Designing a minibinder against a DUF86 domain-containing protein

The target was a DUF86 domain-containing protein from Micrococcales, possibly a single domain of it. Its site was a largely helical surface with both nonpolar and charged side chains.

Target sequence: MTGAEALAARYGERAVQSLRDLVTHCETAARLVARGRQAYDADEMLFHAAKSIIARAGECVDRLDKAGTGLPGDHPELELRQLKDARNFVTHTYDRVDPSMVWDMLAIDLPRVATRVREILTRGDQA

Starting binder sequence: QAEERRELYERARDLLEQGDADEEEIEELREEIEQTHSTFLYYVLFQLEEQLEERERRRRRRRRR

Folding the sequences together gives this model.
């Protein structure tokens, strides 16, 4: 049984889809980061795109919380609560969020989250 | 380390949920968070600082009444 099958059995197919959507948004963030920091600094459209990516990633966590699965608390290694907190700050604080902190989230924190989510989706339960 | 980040996050969330962290507790947490290089933890710290400022604004208003 794959990790995704075990998670679906425990938390439901919608929870697995939310995790896959989260990985997709983290991959979009990786494509933005691959443009380079100089391009990011020079183009405010990339800064807005970065904030939008964070908002979409946070919505995936919202869906997990709304479903009442308990998944974010059961899997603290995924840092989903932290991601939701960061999303709330980025999207609801007035326009004072530091573009460098947004970049660091995309370049450092989101890849770490994606790696851990991919791991639980691909690792099967041990027989 | 991942365990250090988790422990710091849980401490910060506990303080945030209680809503009464003082300036000394927040500064101690800030010093520990700075060593992790995690931007996620700074966002919880900012929320704690906002709570403290809001409590101090409310206290000032009550004194003026």
């Amino acid at each position: 049984m794959t990790g995704a099958e075990a998670l679906a059995a425990r938390y439901g197919e919608r929870a697995v889809q939310s995790l896959r959507d989260l990985v997709t948004h983290c991959e979009t963030a990786a494509r933005l980061v691959a443009r380079g920091r100089q391009a990011y600094d020079a183009d405010e459209m990339l800064f807005h795109a970065a904030k939008s990516i964070i908002a979409r990633a946070g919505e995936c966590v919202d869906r997990l919380d709304k479903a009442g699965t308990g998944l974010p608390g059961d899997h603290p290694e995924l840092e989903l609560r932290q991601l939701k907190d960061a999303r709330n700050f980025v999207t609801h604080t007035y326009d004072r969020v530091d573009p460098s902190m947004v970049w660091d989230m995309l370049a450092i924190d989101l890849p770490r989250v994606a790696t851990r989510v991919r791991e639980i989706l691909t690792r099967g339960d041990q027989a | 380390q991942a365990e250090e980040r988790r422990e710091l996050y849980e401490r910060a969330r506990d303080l945030l949920e209680q809503g009464d962290a003082d300036e000394e507790e927040i500064e101690e947490l800030r010093e520990e968070i700075e060593q992790t290089h995690s931007t996620f933890l700074y966002y919880v710290l900012f929320q704690l600082e906002e709570q403290l400022e809001e409590r101090e604004r409310r206290r000032r208003r009550r004194r003026r009444r």

No binding was measured, and every structure and outcome here is a computed prediction. The binder had 65 residues, so all higher numbers below belong to the target.

At the start, binder helix 1 set R5, R6, Y9 and R13 against the target stretch from P76 to D85. On helix 3, T39 hydrogen-bonded to target D109, F40 lay against a patch including L83, A86 and M105, and Y43 and F46 met F89 and M101. Each variant was built on the best design so far, called the reference, and compared with it.

1. R6M+Y42A was predicted to be neutral, and the starting design remained the reference. Methionine rested on target P76 as arginine had, and alanine, like tyrosine, only grazed M101. Neither original side chain seemed essential, and a few new contacts elsewhere on helix 3 brought no net benefit.

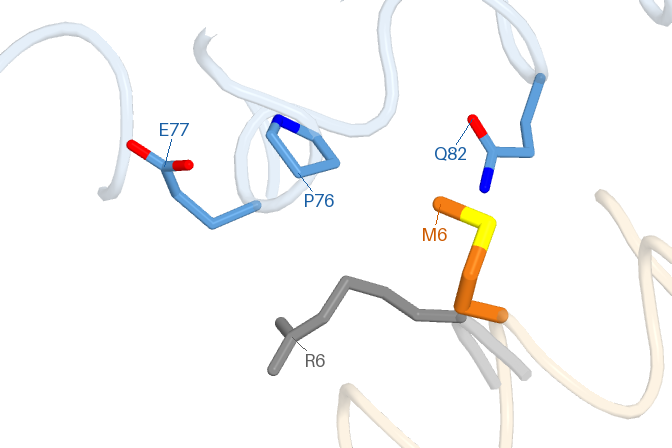
R6M beside target P76, E77 and Q82, with the old side chain gray, the new one orange and target residues blue. Throughout, dashed lines are the polar contacts of just the one model drawn; the discussion ignores those that don't recur across predictions.

2. Y42F+V44A was expected to leave affinity about unchanged and was not kept. Phenylalanine made fuller contact with target M101, while alanine gave up a marginal touch on D85. Both positions appeared to be peripheral to the interface.

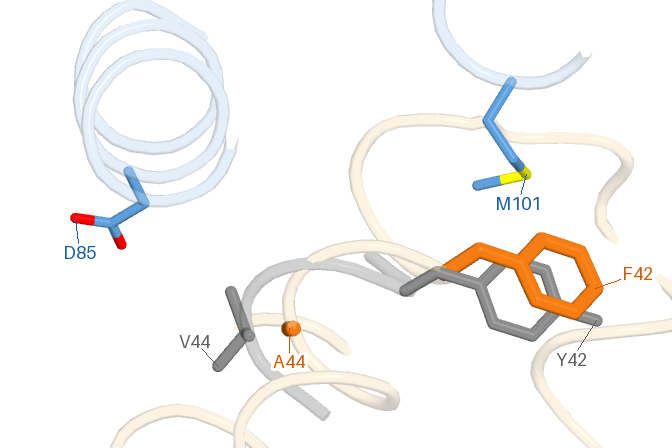
Y42F+V44A near target D85 and M101.

3. T39G+Q47A gave a large predicted gain and became the reference. Glycine lost threonine's side-chain hydrogen bond to target D109 but kept the backbone one, and position 47 lost only a faint contact with D85. Binder H37 gained a backbone hydrogen bond to R112, and F40 reached L110. Removing the branched threonine may have let the helix seat more closely, although neither replacement was tested alone.

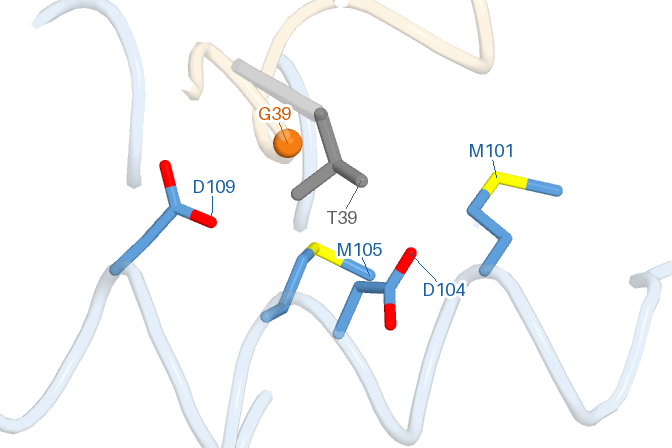
T39G with target M101, D104, M105 and D109.

4. A2V+R6N was expected to enhance affinity, and both replacements were carried into the new reference. Valine lay against target E77 and E79, where alanine had made no lasting contact. Asparagine stayed on P76 and added hydrogen bonds to its backbone and to Q82. The extra packing, the short amide's bonds, or both probably secured the start of helix 1.

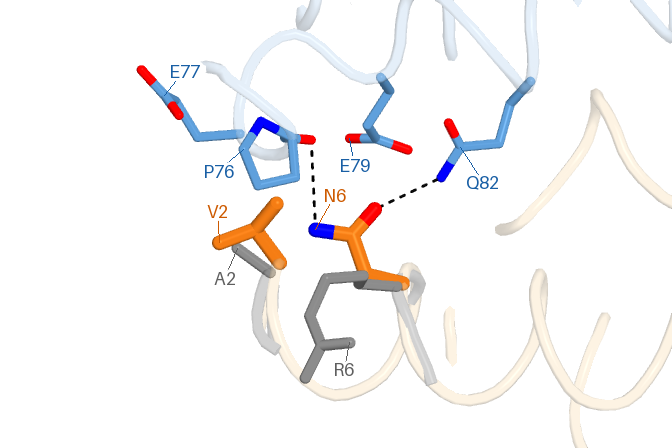
A2V+R6N beside target P76, E77, E79 and Q82.

5. F40M+F46A was less likely to bind, by the model. Methionine kept part of the ring's site but lost target A86, L110 and V113. Alanine scarcely reached F89, whereas F46 had rested on both F89 and R96. Thinner packing at either position could explain the result.

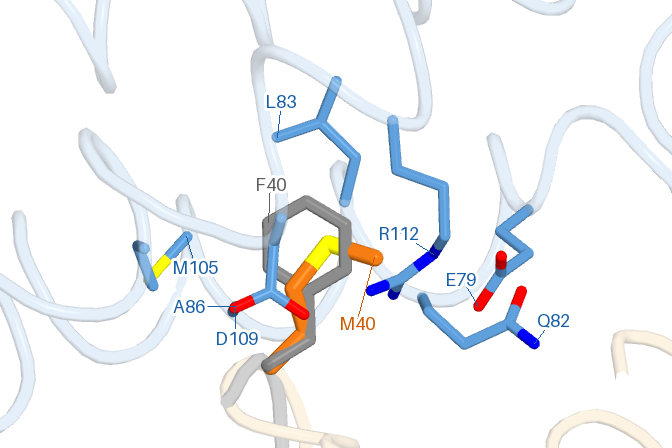
F40M among target residues including L83, A86 and M105.

6. L16M+F40M was predicted to be deleterious. Position 16 had no steady contact with the target before or after. M40 fell short of target L110 and V113, and binder H37 lost its bond to R112. This suggested that a flexible chain filled the site less well than a ring, though L16M could have affected the binder's own fold.

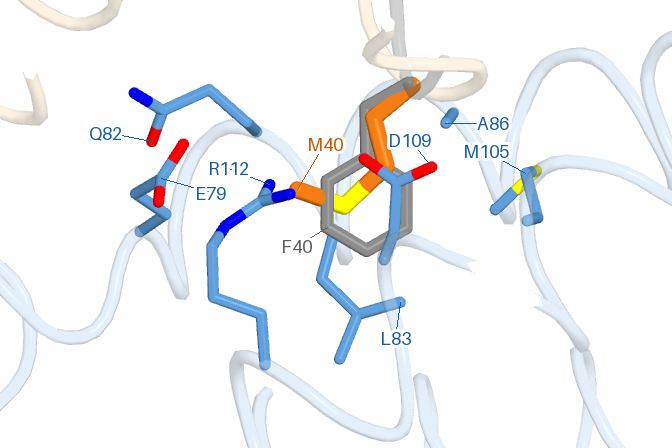
F40M with target Q82, L83, D109 and R112 among its neighbours.

7. F40M+Y42M brought a predicted loss. M42 lay more fully on target M101 than tyrosine had, and binder Y43 gained V90 and M105, but M40 again missed L110 and V113. Added packing nearby apparently did not make up the difference.

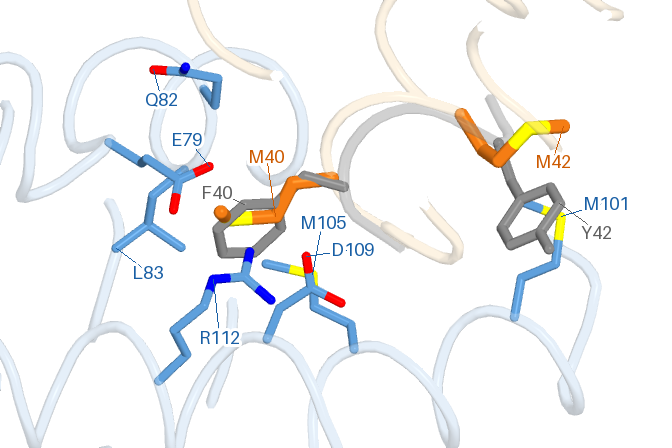
F40M+Y42M near target L83, M101, M105 and D109.

8. R5M+F40S was expected to reduce affinity sharply. Methionine could not keep arginine's salt bridge to target E79. Serine hydrogen-bonded to E79 but abandoned L83, A86, L110 and V113. One polar bond was probably poor compensation for a charge pair and a broad nonpolar contact.

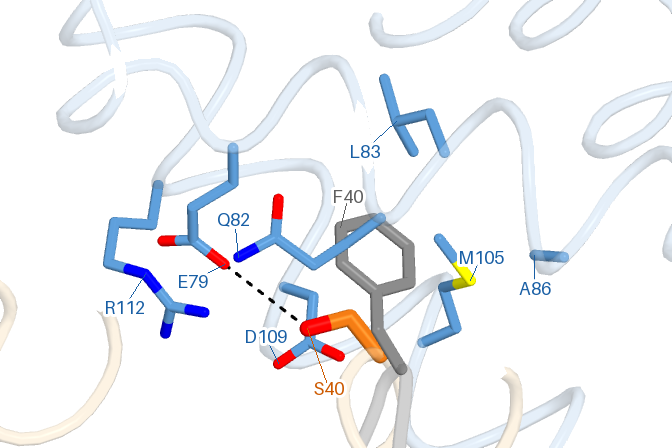
F40S facing target E79, L83, A86 and M105.

9. R5K+R13K was predicted to be deleterious. K5 kept the salt bridge to target E79 but no longer lay against R112, and K13 exchanged an unfavorable approach to R81 for a salt bridge with D85. Binder N6, however, traded its bonds to P76 and Q82 for one to R81, and F40 lost its backbone bond to D109. Conserving charge evidently did not conserve the surrounding geometry.

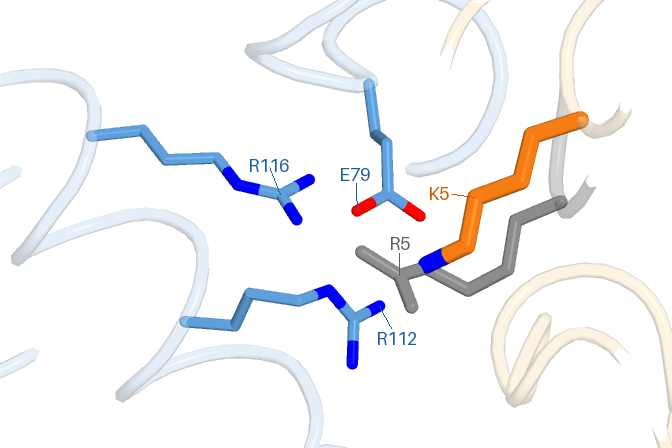
R5K beside target E79, R112 and R116.

10. Y42M+F46A produced a large predicted loss. Position 42 remained marginal, while alanine surrendered the packing on target F89 and R96. Binder H37 also lost R112, and F40 lost L110. The missing ring was a plausible cause, but the contacts did not explain why this pair fared worse than variant 5, which also carried F46A.

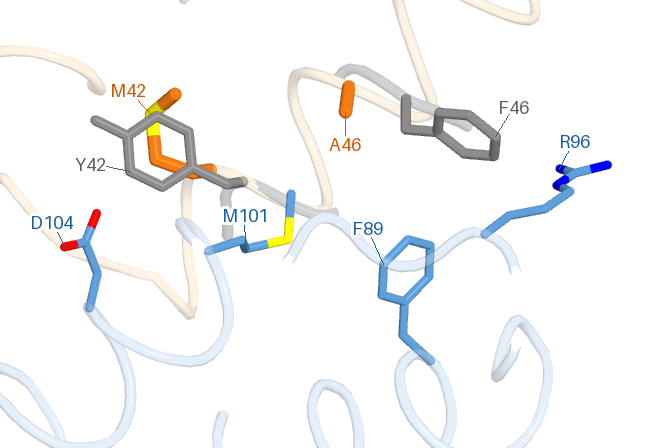
Y42M+F46A with target F89, R96, M101 and D104.

11. H37Q+Y43Q was far less likely to bind, by the model. Q37, in the binder's loop, lacked the backbone hydrogen bond to target R112. Q43 retained F89 and reached M105 but let go of D85, A86 and M101. A narrow polar side chain probably covered this surface poorly, though the loop change may also have contributed.

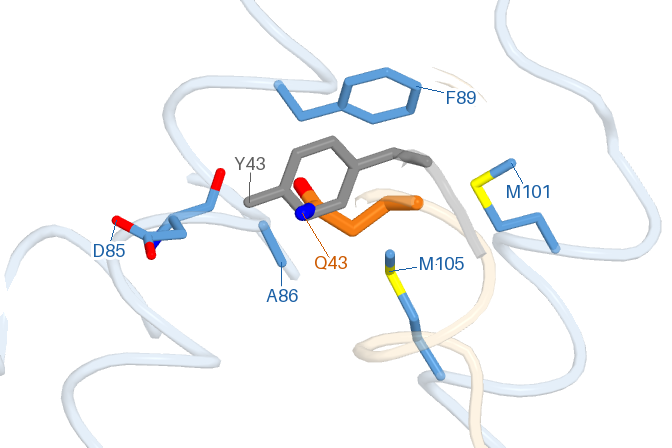
Y43Q against target D85, A86, F89, M101 and M105.

12. F40M+F46E was expected to reduce affinity. M40 lost target L110, V113 and the backbone bond to D109. Glutamate stayed on F89 and formed a salt bridge with R96, but binder E50 lost its own bridge to that arginine, so one charge pair merely replaced another.

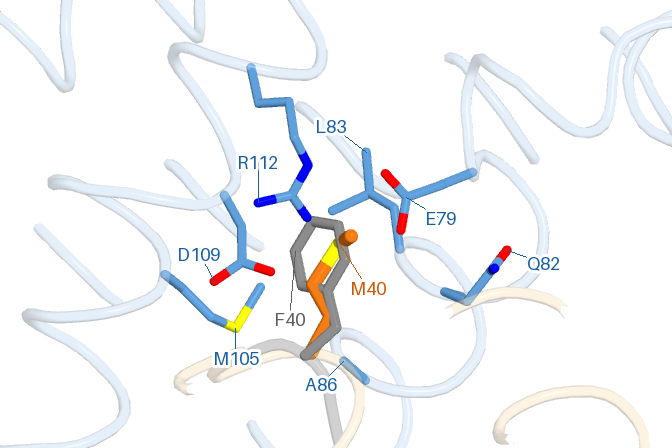
F40M near target E79, L83, M105 and D109.

13. R5N+S38Y was predicted to be strongly deleterious. Asparagine offered target E79 a hydrogen bond in place of a salt bridge and no longer reached R112. Where serine had only brushed D109, tyrosine bonded to E79 and Q82, while binder H37 lost its bond to R112. The lost charge, a loop disturbed by added bulk, or both may have outweighed the new bonds.

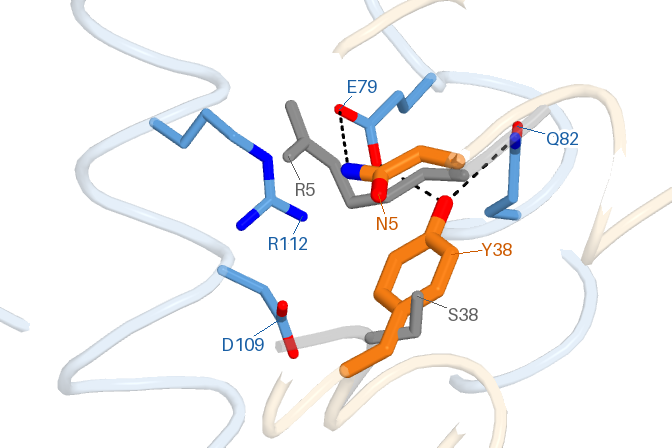
R5N+S38Y with target E79, Q82, D109 and R112.

14. Y9K+E10I led to a large predicted loss. Tyrosine had lain across target R81, Q82 and D85 and hydrogen-bonded to D85, whereas lysine met only Q82. Isoleucine removed the salt bridge from E10 to R81. Together they made this face of the binder more positive, probably a poor match for that arginine.

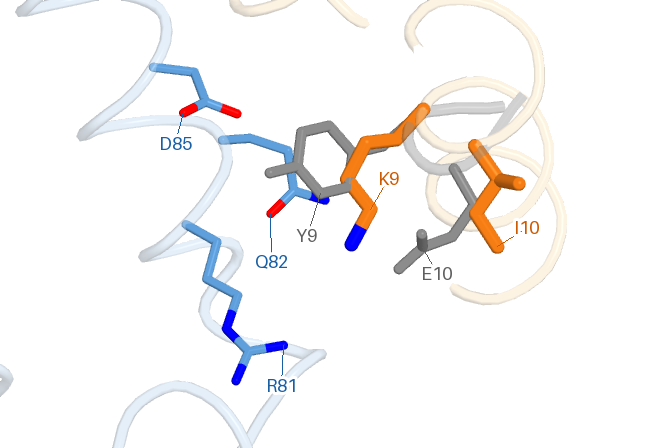
Y9K+E10I beside target R81, Q82 and D85.

15. Y9Q+G39N was expected to reduce affinity greatly. Glutamine hydrogen-bonded to target Q82, D85 and the R81 backbone, and asparagine added packing on D104 and D109 and a bond to D109. Yet Q9 lost the ring's packing on D85, binder N6 left P76, and R5 left R112. The new bonds may have come at the cost of overall fit.

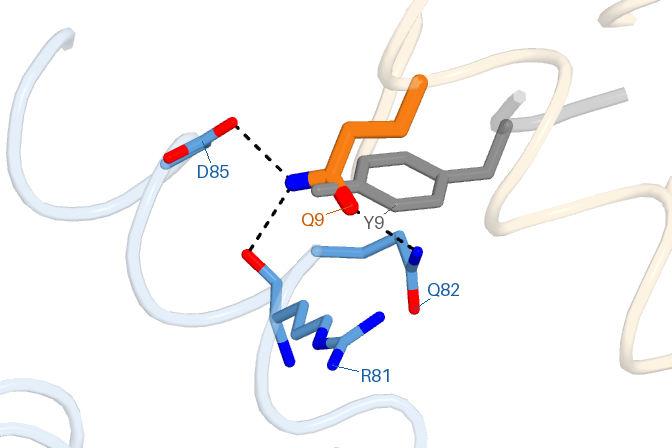
Y9Q with target R81, Q82 and D85.

16. F40Y+F46L made binding less likely, by the model. Tyrosine hydrogen-bonded to target E79 but lost L83, A86, M105, L110 and V113, as though its hydroxyl had drawn the ring out of the nonpolar site. Leucine held F89 but not R96, which may have added to the cost.

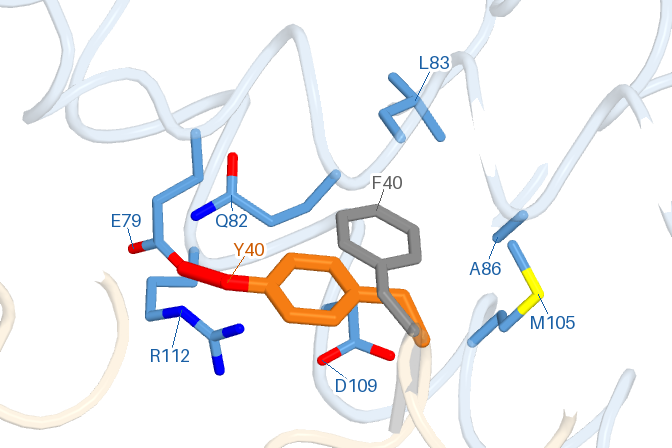
F40Y near target E79, Q82, L83 and M105.

17. R5Y+R13M gave a large predicted loss. The binder could not be placed reliably, so no new contacts could be read. Removing the charge that paired with target E79 was one possible cause, whereas R13 had only sat near the like-charged R81.

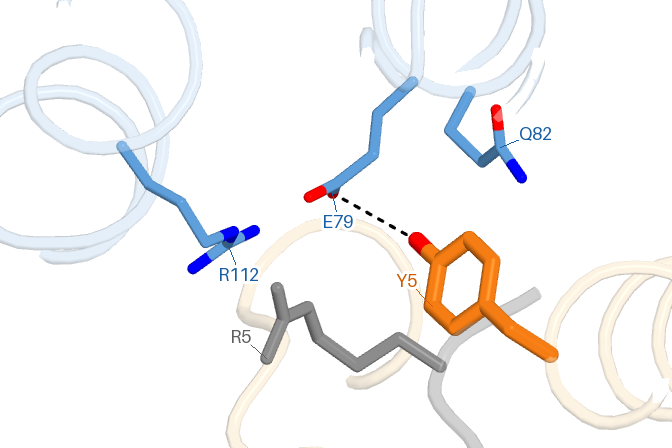
R5Y with target E79, Q82 and R112.

18. F40R+Y43I was predicted to be highly deleterious. Again the binder's position was too uncertain to interpret. The two rings had covered much of the target's nonpolar surface, from L83 and M105 to F89 and M101, and a charged chain and a smaller branched one presumably could not stand in for them.

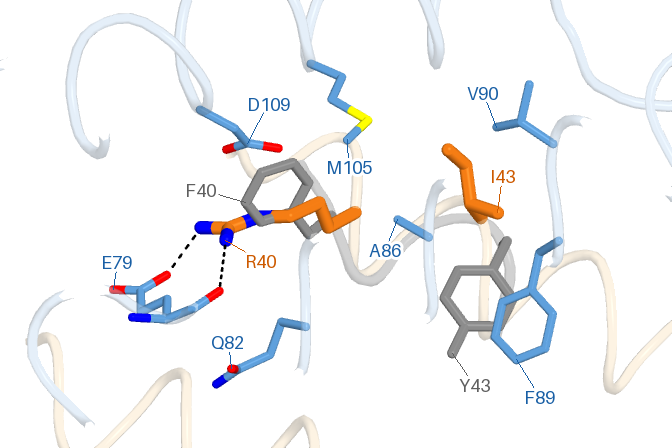
F40R+Y43I with target residues including A86, F89, M105 and D109.

The best design was variant 4, which carried A2V+R6N+T39G+Q47A. By the model it was far more likely to bind than the starting design, and its interface was predicted with confidence.

Final binder sequence: QVEERNELYERARDLLEQGDADEEEIEELREEIEQTHSGFLYYVLFALEEQLEERERRRRRRRRR

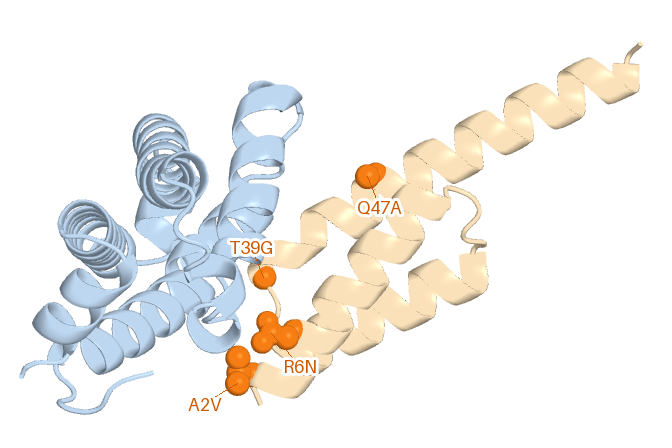
The final complex, with the target pale blue, the binder pale orange and side chains that differ from the start as orange spheres.

The predictions favored an aromatic face on binder helix 3: F40 against target L83, A86, M105, L110 and V113, Y43 across A86, F89 and M101, and F46 on F89 and R96. Every variant that replaced one of these rings fared worse, though always alongside a second change. Just before them, the predictions favored G39, introduced with A47, and backbone hydrogen bonds from H37 to target R112 and from G39 and F40 to D109.

On helix 1, the favored set was V2 for packing, N6 for hydrogen bonds to target P76 and Q82, R5 paired with E79, Y9 across R81, Q82 and D85, and E10 paired with R81. Binder position 42 tolerated alanine or phenylalanine, and position 44 alanine. The predictions argued against flexible, polar or charged side chains at position 40, replacing R5, adding bulk at 38 or 39, and gaining hydrogen bonds at the expense of aromatic packing.